# Designing an antibody Fv against ribosomal protein bS6

A tryptophan on a β-strand is the landmark of this site, with leucines, arginines and acidic residues on the surrounding strands and loops. The target is small ribosomal subunit protein bS6 from Desulfitobacterium hafniense. All structures and outcomes here are computed predictions, and experiments might show otherwise.

Target sequence: MKAYEVLYVIRPDLDDEAVAATVDKLSEVVTNNGGADVAIDKWGKRRLAYEVNDYREGFYILMNFNGEARTAQEVERIMKISDAVVRFLTTKKED

Starting Fv: VH: QVQLKQSGPGLVQPSQSLSITCTVSGFSLTSYFIHWVRQSPGKGLEWLGVIFLRGSTSYNTPFTSRLSINKDNSKSQVFFKMNSLQSNDTAIYYCARPGPNEVNVLEYWGQGTLVTVSA VL: DILLTQSPVILSVSPGERVSFSCRASQSYGDDLHWYQQRTNGSPRLLIKYASESVSGIPSRFSGSGSGTDFTLSINSVESEDIADYYCQQSDLELVTFGAGTKLELK

Here is the predicted structure of the unmutated complex.
Amino acid sequence: MKAYEVLYVIRPDLDDEAVAATVDKLSEVVTNNGGADVAIDKWGKRRLAYEVNDYREGFYILMNFNGEARTAQEVERIMKISDAVVRFLTTKKED
Amino acid sequence: QVQLKQSGPGLVQPSQSLSITCTVSGFSLTSYFIHWVRQSPGKGLEWLGVIFLRGSTSYNTPFTSRLSINKDNSKSQVFFKMNSLQSNDTAIYYCARPGPNEVNVLEYWGQGTLVTVSA
Amino acid sequence: DILLTQSPVILSVSPGERVSFSCRASQSYGDDLHWYQQRTNGSPRLLIKYASESVSGIPSRFSGSGSGTDFTLSINSVESEDIADYYCQQSDLELVTFGAGTKLELK
Repeated sequence: MKAYEVLYVIRPDLDDEAVAATVDKLSEVVTNNGGADVAIDKWGKRRLAYEVNDYREGFYILMNFNGEARTAQEVERIMKISDAVVRFLTTKKED
Repeated sequence: QVQLKQSGPGLVQPSQSLSITCTVSGFSLTSYFIHWVRQSPGKGLEWLGVIFLRGSTSYNTPFTSRLSINKDNSKSQVFFKMNSLQSNDTAIYYCARPGPNEVNVLEYWGQGTLVTVSA
Repeated sequence: DILLTQSPVILSVSPGERVSFSCRASQSYGDDLHWYQQRTNGSPRLLIKYASESVSGIPSRFSGSGSGTDFTLSINSVESEDIADYYCQQSDLELVTFGAGTKLELK
């Protein structure tokens, strides 16, 4: 078990319900793949440059959890194919 | 009332390690990221890395192999360690805190720690 | 990676003059650009965030403008306490990039 912190950005044109659904889905991916202790911090909407290929504006979410490498890998896989998540960074507490 | 106090200046021999402690007050390390930035005549302000709420880190690519940032939330302390210093690592090193609900807009800064790497 | 180009390297002005600082970004990040002041022997001080948003405690003579790749910091009437180095900053998620700075000095 390792401590992970994932910073991800949800596209800015989603309503509050869709944002909450995306957050809940990613939290479930953690718990369904050997992770635990999910904590969510929401930073609301930040306005950044908006380009066709590179969204900077959006709802910034920090998700903390304890899990395995496969937990983090599955979270990243789901974020990569998600229509709602435009950017993300996965970090792990070093031993 | 937000304050970041850094341990004092250092003289470091080549190839040795640098350690700086940033002691914070007026806020909790469980609620704010802490960034590290250095400043040298040759490179100006250079971002080194950040420690997240629970101790995970992201480092600027050139420093990944020799930089280690840790913290103790209960002691309100952030620990900066950099190995294998050379003369071009001579700089003023800062810890900095973002504003509320910010990742990277650096509102509060420590006083800086002058680090000199002897020839 | 972000590259920020600040110009000029040095601005020489008389007290009371209007002065403008330029920051050009290699990529467009909208209004995600911030300005810092650093006096001799001091730490950086946040002046303007998100291109034009005021920061509490900063004199109203400081203002910012621009979007995309071209940004400007202005001081409407320079005072002696404004003699300092000025830096712009952009970010990509957690990654922070600074410009090389512009020095403001008195004639």

Numbering runs sequentially along each chain, without an antibody numbering scheme. Binder residues carry VH or VL, and all others belong to the target. Each candidate is built from, and compared with, the best design so far, called the working design.

## Candidate 1

Following VH F33Y + VH E102Q + VL G30F, the Fv is predicted to bind far more weakly. No reliable binding mode emerges. In the starting design, VH F33 rests against W43 and L62, VH E102 pairs with R46, and VL G30 grazes L48 and A49. The added hydroxyl, lost charge or extra bulk could each be responsible.

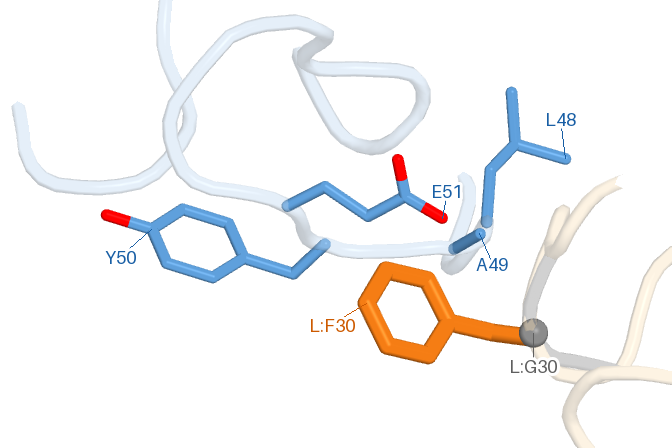
VL G30F overlaid on the earlier pose near L48 and A49, with the old residue gray, the new one orange and target residues blue. The close-ups each come from a single predicted structure, whose polar contacts are dashed; the discussion ignores those that don't recur across predictions.

## Candidate 2

VH S58F binding outlook: likely neutral. The serine only brushes L89 and T91, whereas phenylalanine lies against both. However, the pose shifts, and contacts with E5, W43 and L62 disappear elsewhere, perhaps cancelling the gain. The working design is unchanged.

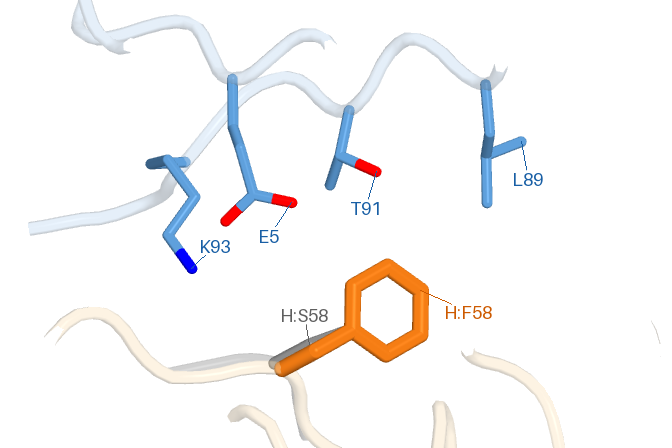
VH S58F near L89 and T91, with the old binder overlaid on the new pose.

## Candidate 3

Curator note — with VH F52Y + VH S56L + VL L93V in place, the Fv is expected to bind less well. The model cannot place it confidently. Leucine lacks the hydroxyl through which VH S56 bonds to E5 and T91, while the other substitutions alter nonpolar contacts, VH F52 with L62 and VL L93 with L7 and F88. Their effects cannot be separated.

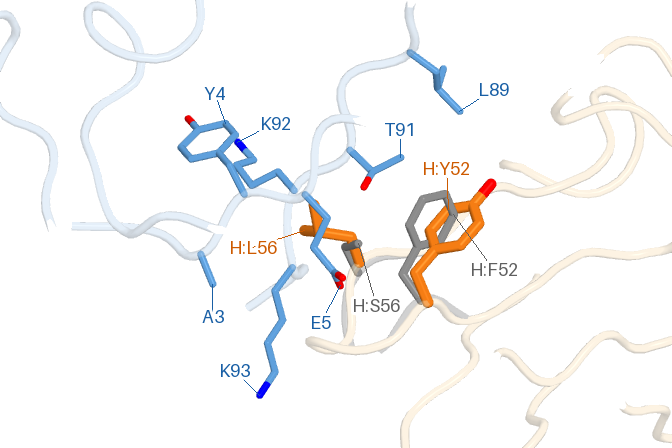
VH S56L and VH F52Y overlaid on the earlier pose near E5, T91 and K92.

## Candidate 4

Following VH Y59H + VH E102A + VL Y29F, predicted binding is far weaker. The docking is uncertain, so only the old contacts can be read. Alanine cannot keep the VH E102 salt bridge to R46. VH Y59 hardly reaches target E94, and VL Y29 meets R56 and bonds to A49 through its backbone. No single cause is established.

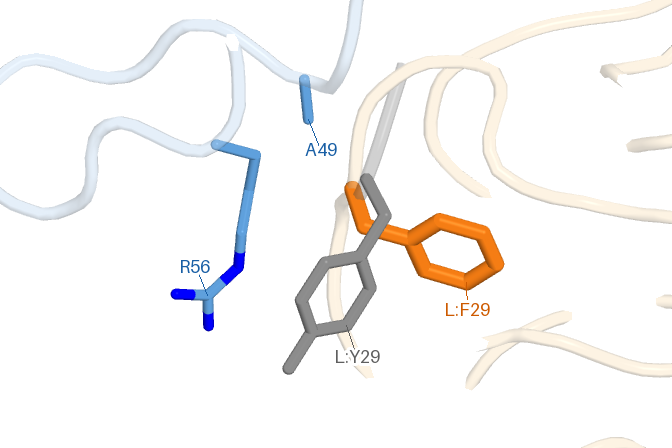
VL Y29F overlaid on the earlier pose beside A49 and R56.

## Candidate 5

VH F52W + VH S56T + VH N101D binding outlook: likely neutral. The pose shifts, with the larger VH W52 meeting W43 and L62 and leaving E5 and T91. VH T56 loses the serine's hydrogen bonds, and VH D101 trades W43 and R46 for a backbone bond with R47. New contacts between VH R54 and D41 may compensate. The starting Fv remains the working design.

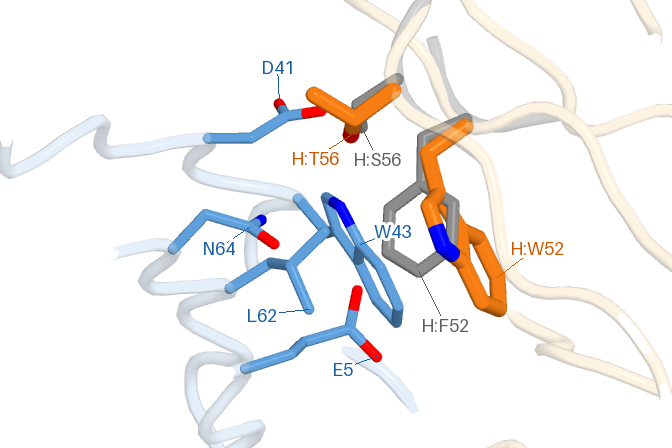
VH F52W and VH S56T near E5, W43 and L62, with the old binder overlaid on the new pose.

## Candidate 6

Curator note — with VH S58Y + VH N101Y in place, the Fv is predicted to bind better. VH Y58 settles against L89, which serine only skims. VH Y101 gives up the asparagine's hydrogen bond to W43 but lies against both W43 and R46, keeping its backbone bond to R46. An aromatic ring suits the flat faces of tryptophan and arginine, though neither substitution is tested alone. Both enter the working design.

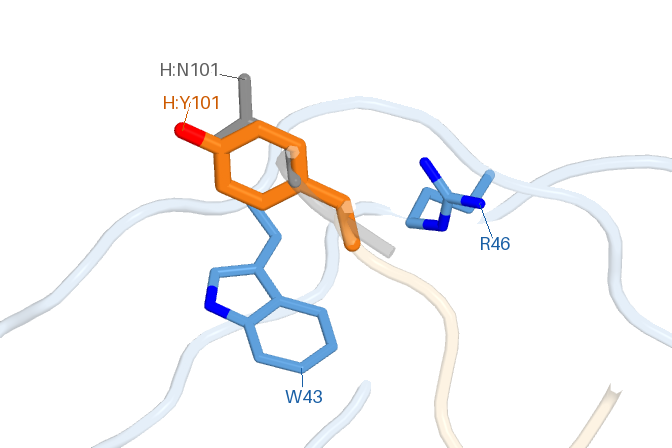
VH N101Y beside W43 and R46.

## Candidate 7

Following VH F52L + VH Y101N + VL L93P, the Fv is expected to bind far more weakly. No dependable pose results. The candidate removes the rings facing L62 and W43, and puts a rigid proline where VL L93 touches R87, F88 and L89. Any of these could unsettle the fit.

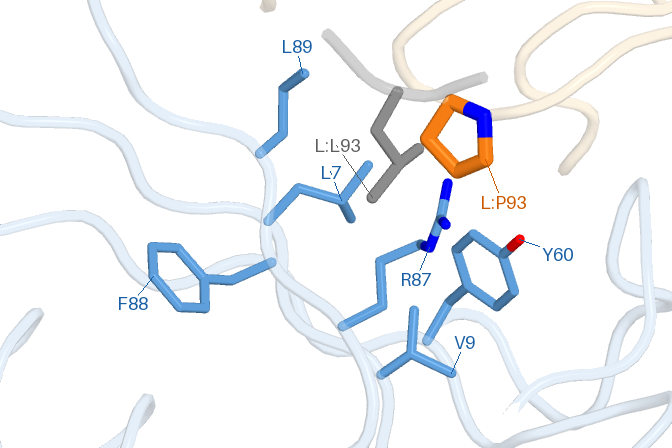
VL L93P near R87, F88 and L89.

## Candidate 8

VH F33L + VH Y59K + VL D32N binding outlook: likely positive. VH K59 replaces a hydrogen bond to target E94 with a salt bridge. VL N32 still touches A49 and adds hydrogen bonds to the L48 and A49 backbone, where an amide can donate as aspartate cannot. These gains may outweigh VH L33 losing steady contact with W43 and L62, and VH E102 parting from R46. All three substitutions are carried forward, with the credit unassigned.

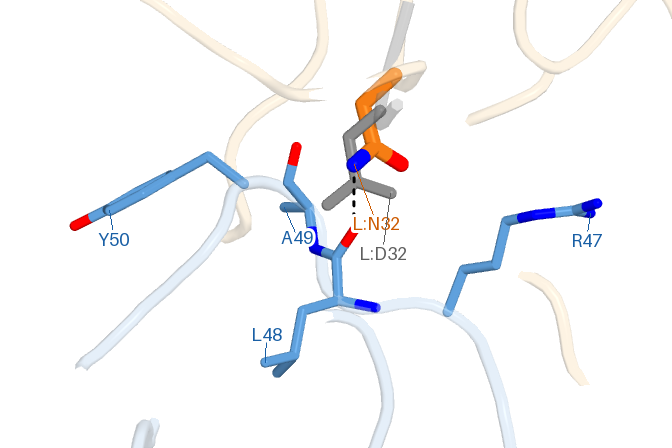
VL D32N beside the loop containing L48 and A49.

## Candidate 9

Curator note — with VL L93F in place, the Fv is modelled as binding less well. Leucine here touches only R87, while phenylalanine also reaches L7, V9, Y60, F88 and L89. That wider contact does not explain the decline. The ring may disturb the fit elsewhere, since VH V103 leaves W43 and VL D92 leaves target Y50.

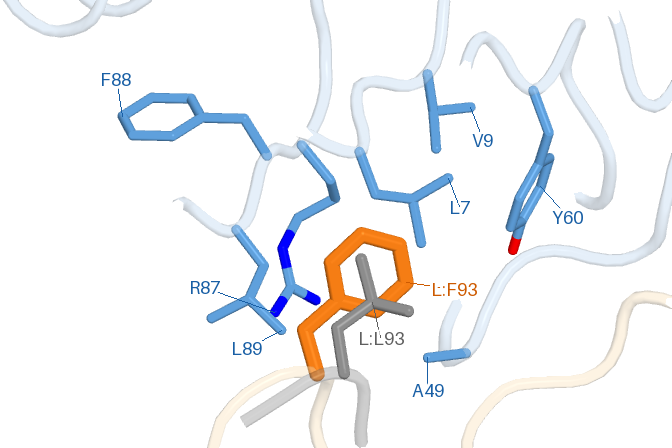
VL L93F among L7, V9, Y60, R87 and F88.

## Candidate 10

Following VH L33F + VL L93F, predicted binding is weaker. VL F93 covers the same broad patch, VH F33 regains W43, and salt bridges form to R46 and R87, while VH F52 leaves L89. Restoring the VH ring apparently does not offset the cost of VL L93F.

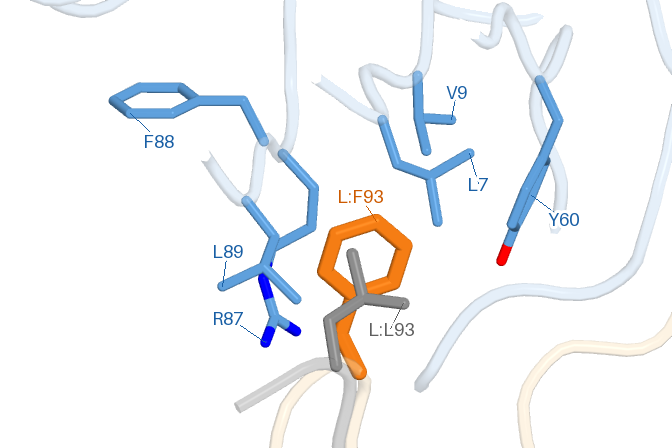
VL L93F near L7, Y60, F88 and L89.

## Candidate 11

VH S56G binding outlook: likely positive. Glycine gives up the serine's side-chain hydrogen bonds to E5 and T91 but keeps the backbone bond to E5. Next door, VH T57 gains a hydrogen bond to the K92 backbone. A smaller, more flexible residue may let CDR-H2 sit better along this strand. The substitution joins the working design.

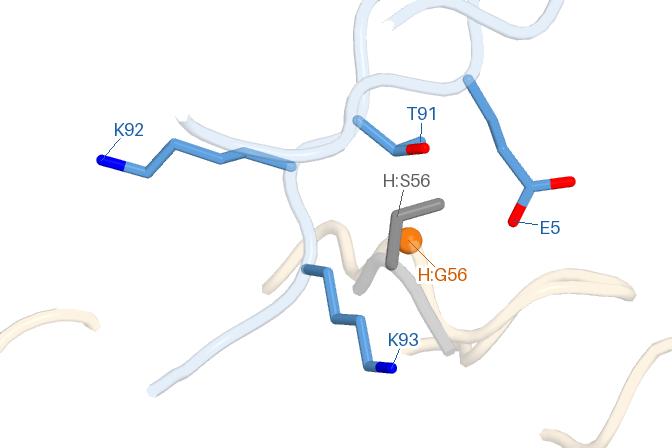
VH S56G near E5, T91 and K92.

## Candidate 12

Curator note — with VH L53A in place, the Fv is predicted to bind far worse. The model finds no convincing pose. VH L53 leans on L62, and alanine is probably too short to cover that nonpolar surface or to support the loop in the same way.

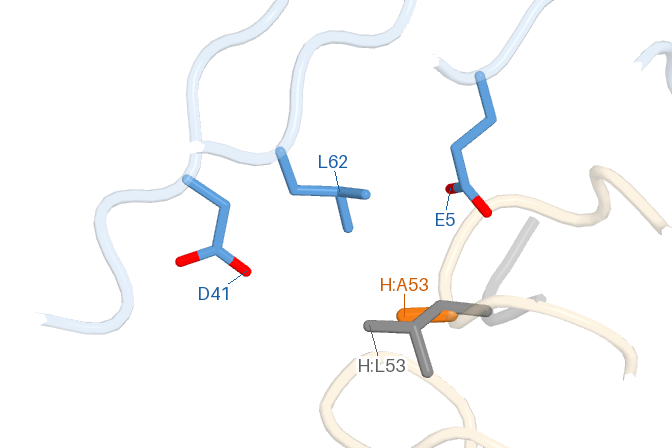
VH L53A near E5, D41 and L62.

## Candidate 13

Following VH F52Y + VH R54G + VH G56S, the Fv is expected to bind far more weakly. VH Y52 loses E5 and L89, and VH G54 keeps its backbone bond to E5 but has no side chain to meet E5 or N64. Serine recovers its old hydrogen bonds while VH T57 loses bonds to K92 and target E94. Undoing candidate 11 probably contributes, but need not explain the whole drop.

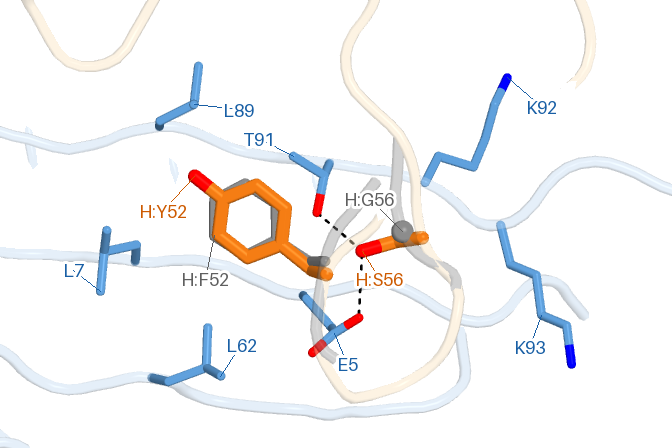
VH F52Y and VH G56S near E5, L62, T91 and K92.

## Candidate 14

VH F52L + VL Y50W + VL S91Y binding outlook: likely strongly negative. No trustworthy complex is obtained. VH F52 spans E5, L7, L62, L89 and T91, which leucine may cover poorly. The larger VL side chains could also crowd R47, which VL Y50 touches, and A49, which VL S91 grazes.

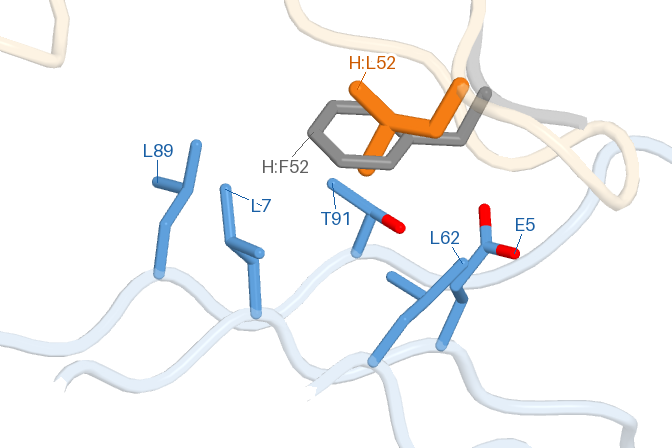
VH F52L overlaid among E5, L7, L62, L89 and T91.

## Candidate 15

Curator note — with VL L93R in place, predicted binding is far worse. Arginine keeps the contact with R87 and adds a backbone hydrogen bond to it, but loses A49. A positive charge beside R87 and a largely nonpolar patch is a plausible cause.

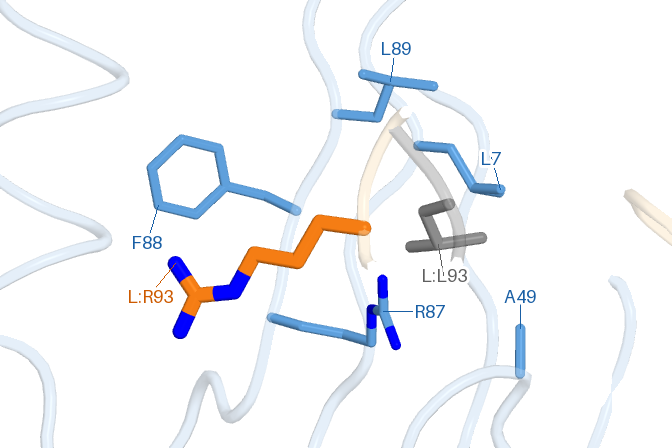
VL L93R near L7, A49 and R87.

## Candidate 16

Following VL E53Q + VL L93F, the Fv is predicted to bind more weakly. Neutral glutamine gives up the salt bridge to R47 and scarcely reaches it. VL F93 again extends to L7, V9, Y60 and F88, but leaves A49. Since VL L93F is unfavorable alone in candidate 9, the cost of the lost salt bridge is unclear.

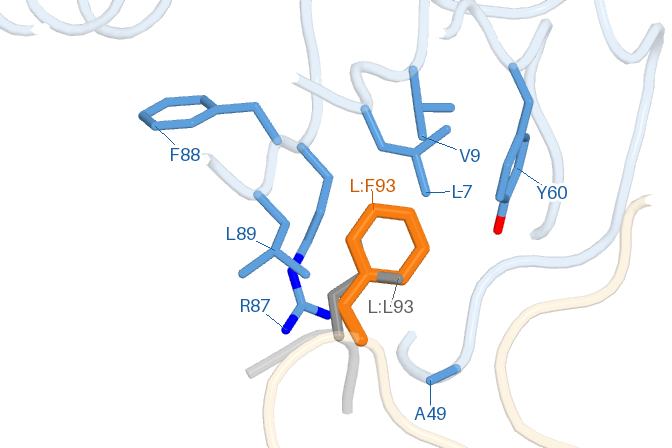
VL L93F near L7, V9, A49, Y60 and R87.

## The resulting design

The best design is candidate 11, which carries VH F33L + VH S56G + VH S58Y + VH Y59K + VH N101Y + VL D32N. It is predicted to bind far better than the starting Fv, with a confidently modelled interface.

Final Fv: VH: QVQLKQSGPGLVQPSQSLSITCTVSGFSLTSYLIHWVRQSPGKGLEWLGVIFLRGGTYKNTPFTSRLSINKDNSKSQVFFKMNSLQSNDTAIYYCARPGPYEVNVLEYWGQGTLVTVSA VL: DILLTQSPVILSVSPGERVSFSCRASQSYGDNLHWYQQRTNGSPRLLIKYASESVSGIPSRFSGSGSGTDFTLSINSVESEDIADYYCQQSDLELVTFGAGTKLELK

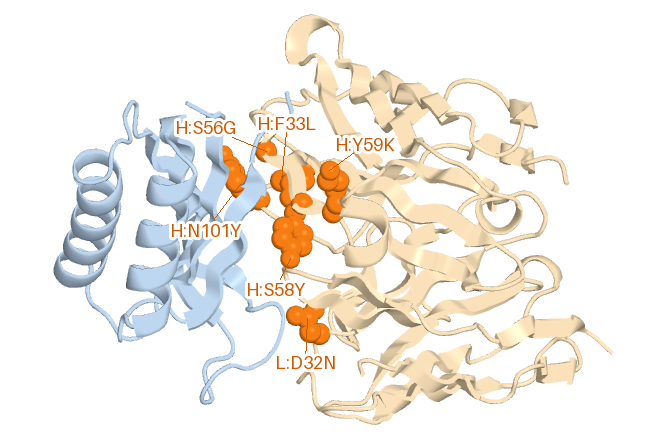
The final complex, with the target pale blue, the binder pale orange and side chains that differ from the start as orange spheres.

## What the target wants

The predictions favor a CDR-H2 that covers the nonpolar sheet and offers backbone hydrogen bonds to E5 and K92. That means leucine at VH 53 against L62 and glycine at VH 56, both supported by single substitutions. Phenylalanine at VH 52 spans L7, L62 and L89. Candidates with leucine or tyrosine there fare worse and the one with tryptophan is neutral, always alongside other changes.

The favored combinations also set tyrosine at VH 101 against W43 and R46, tyrosine at VH 58 against L89, lysine at VH 59 opposite target E94, and asparagine at VL 32 beside the L48 and A49 backbone. Acidic VL E53 and VL D92 pair with R47 and R87, though their individual worth is untested.

The models argue against trimming VH L53 to alanine, and against an aromatic ring or a positive charge at VL 93, where leucine does best among the residues tried. More contact alone is a poor guide to predicted binding at this site.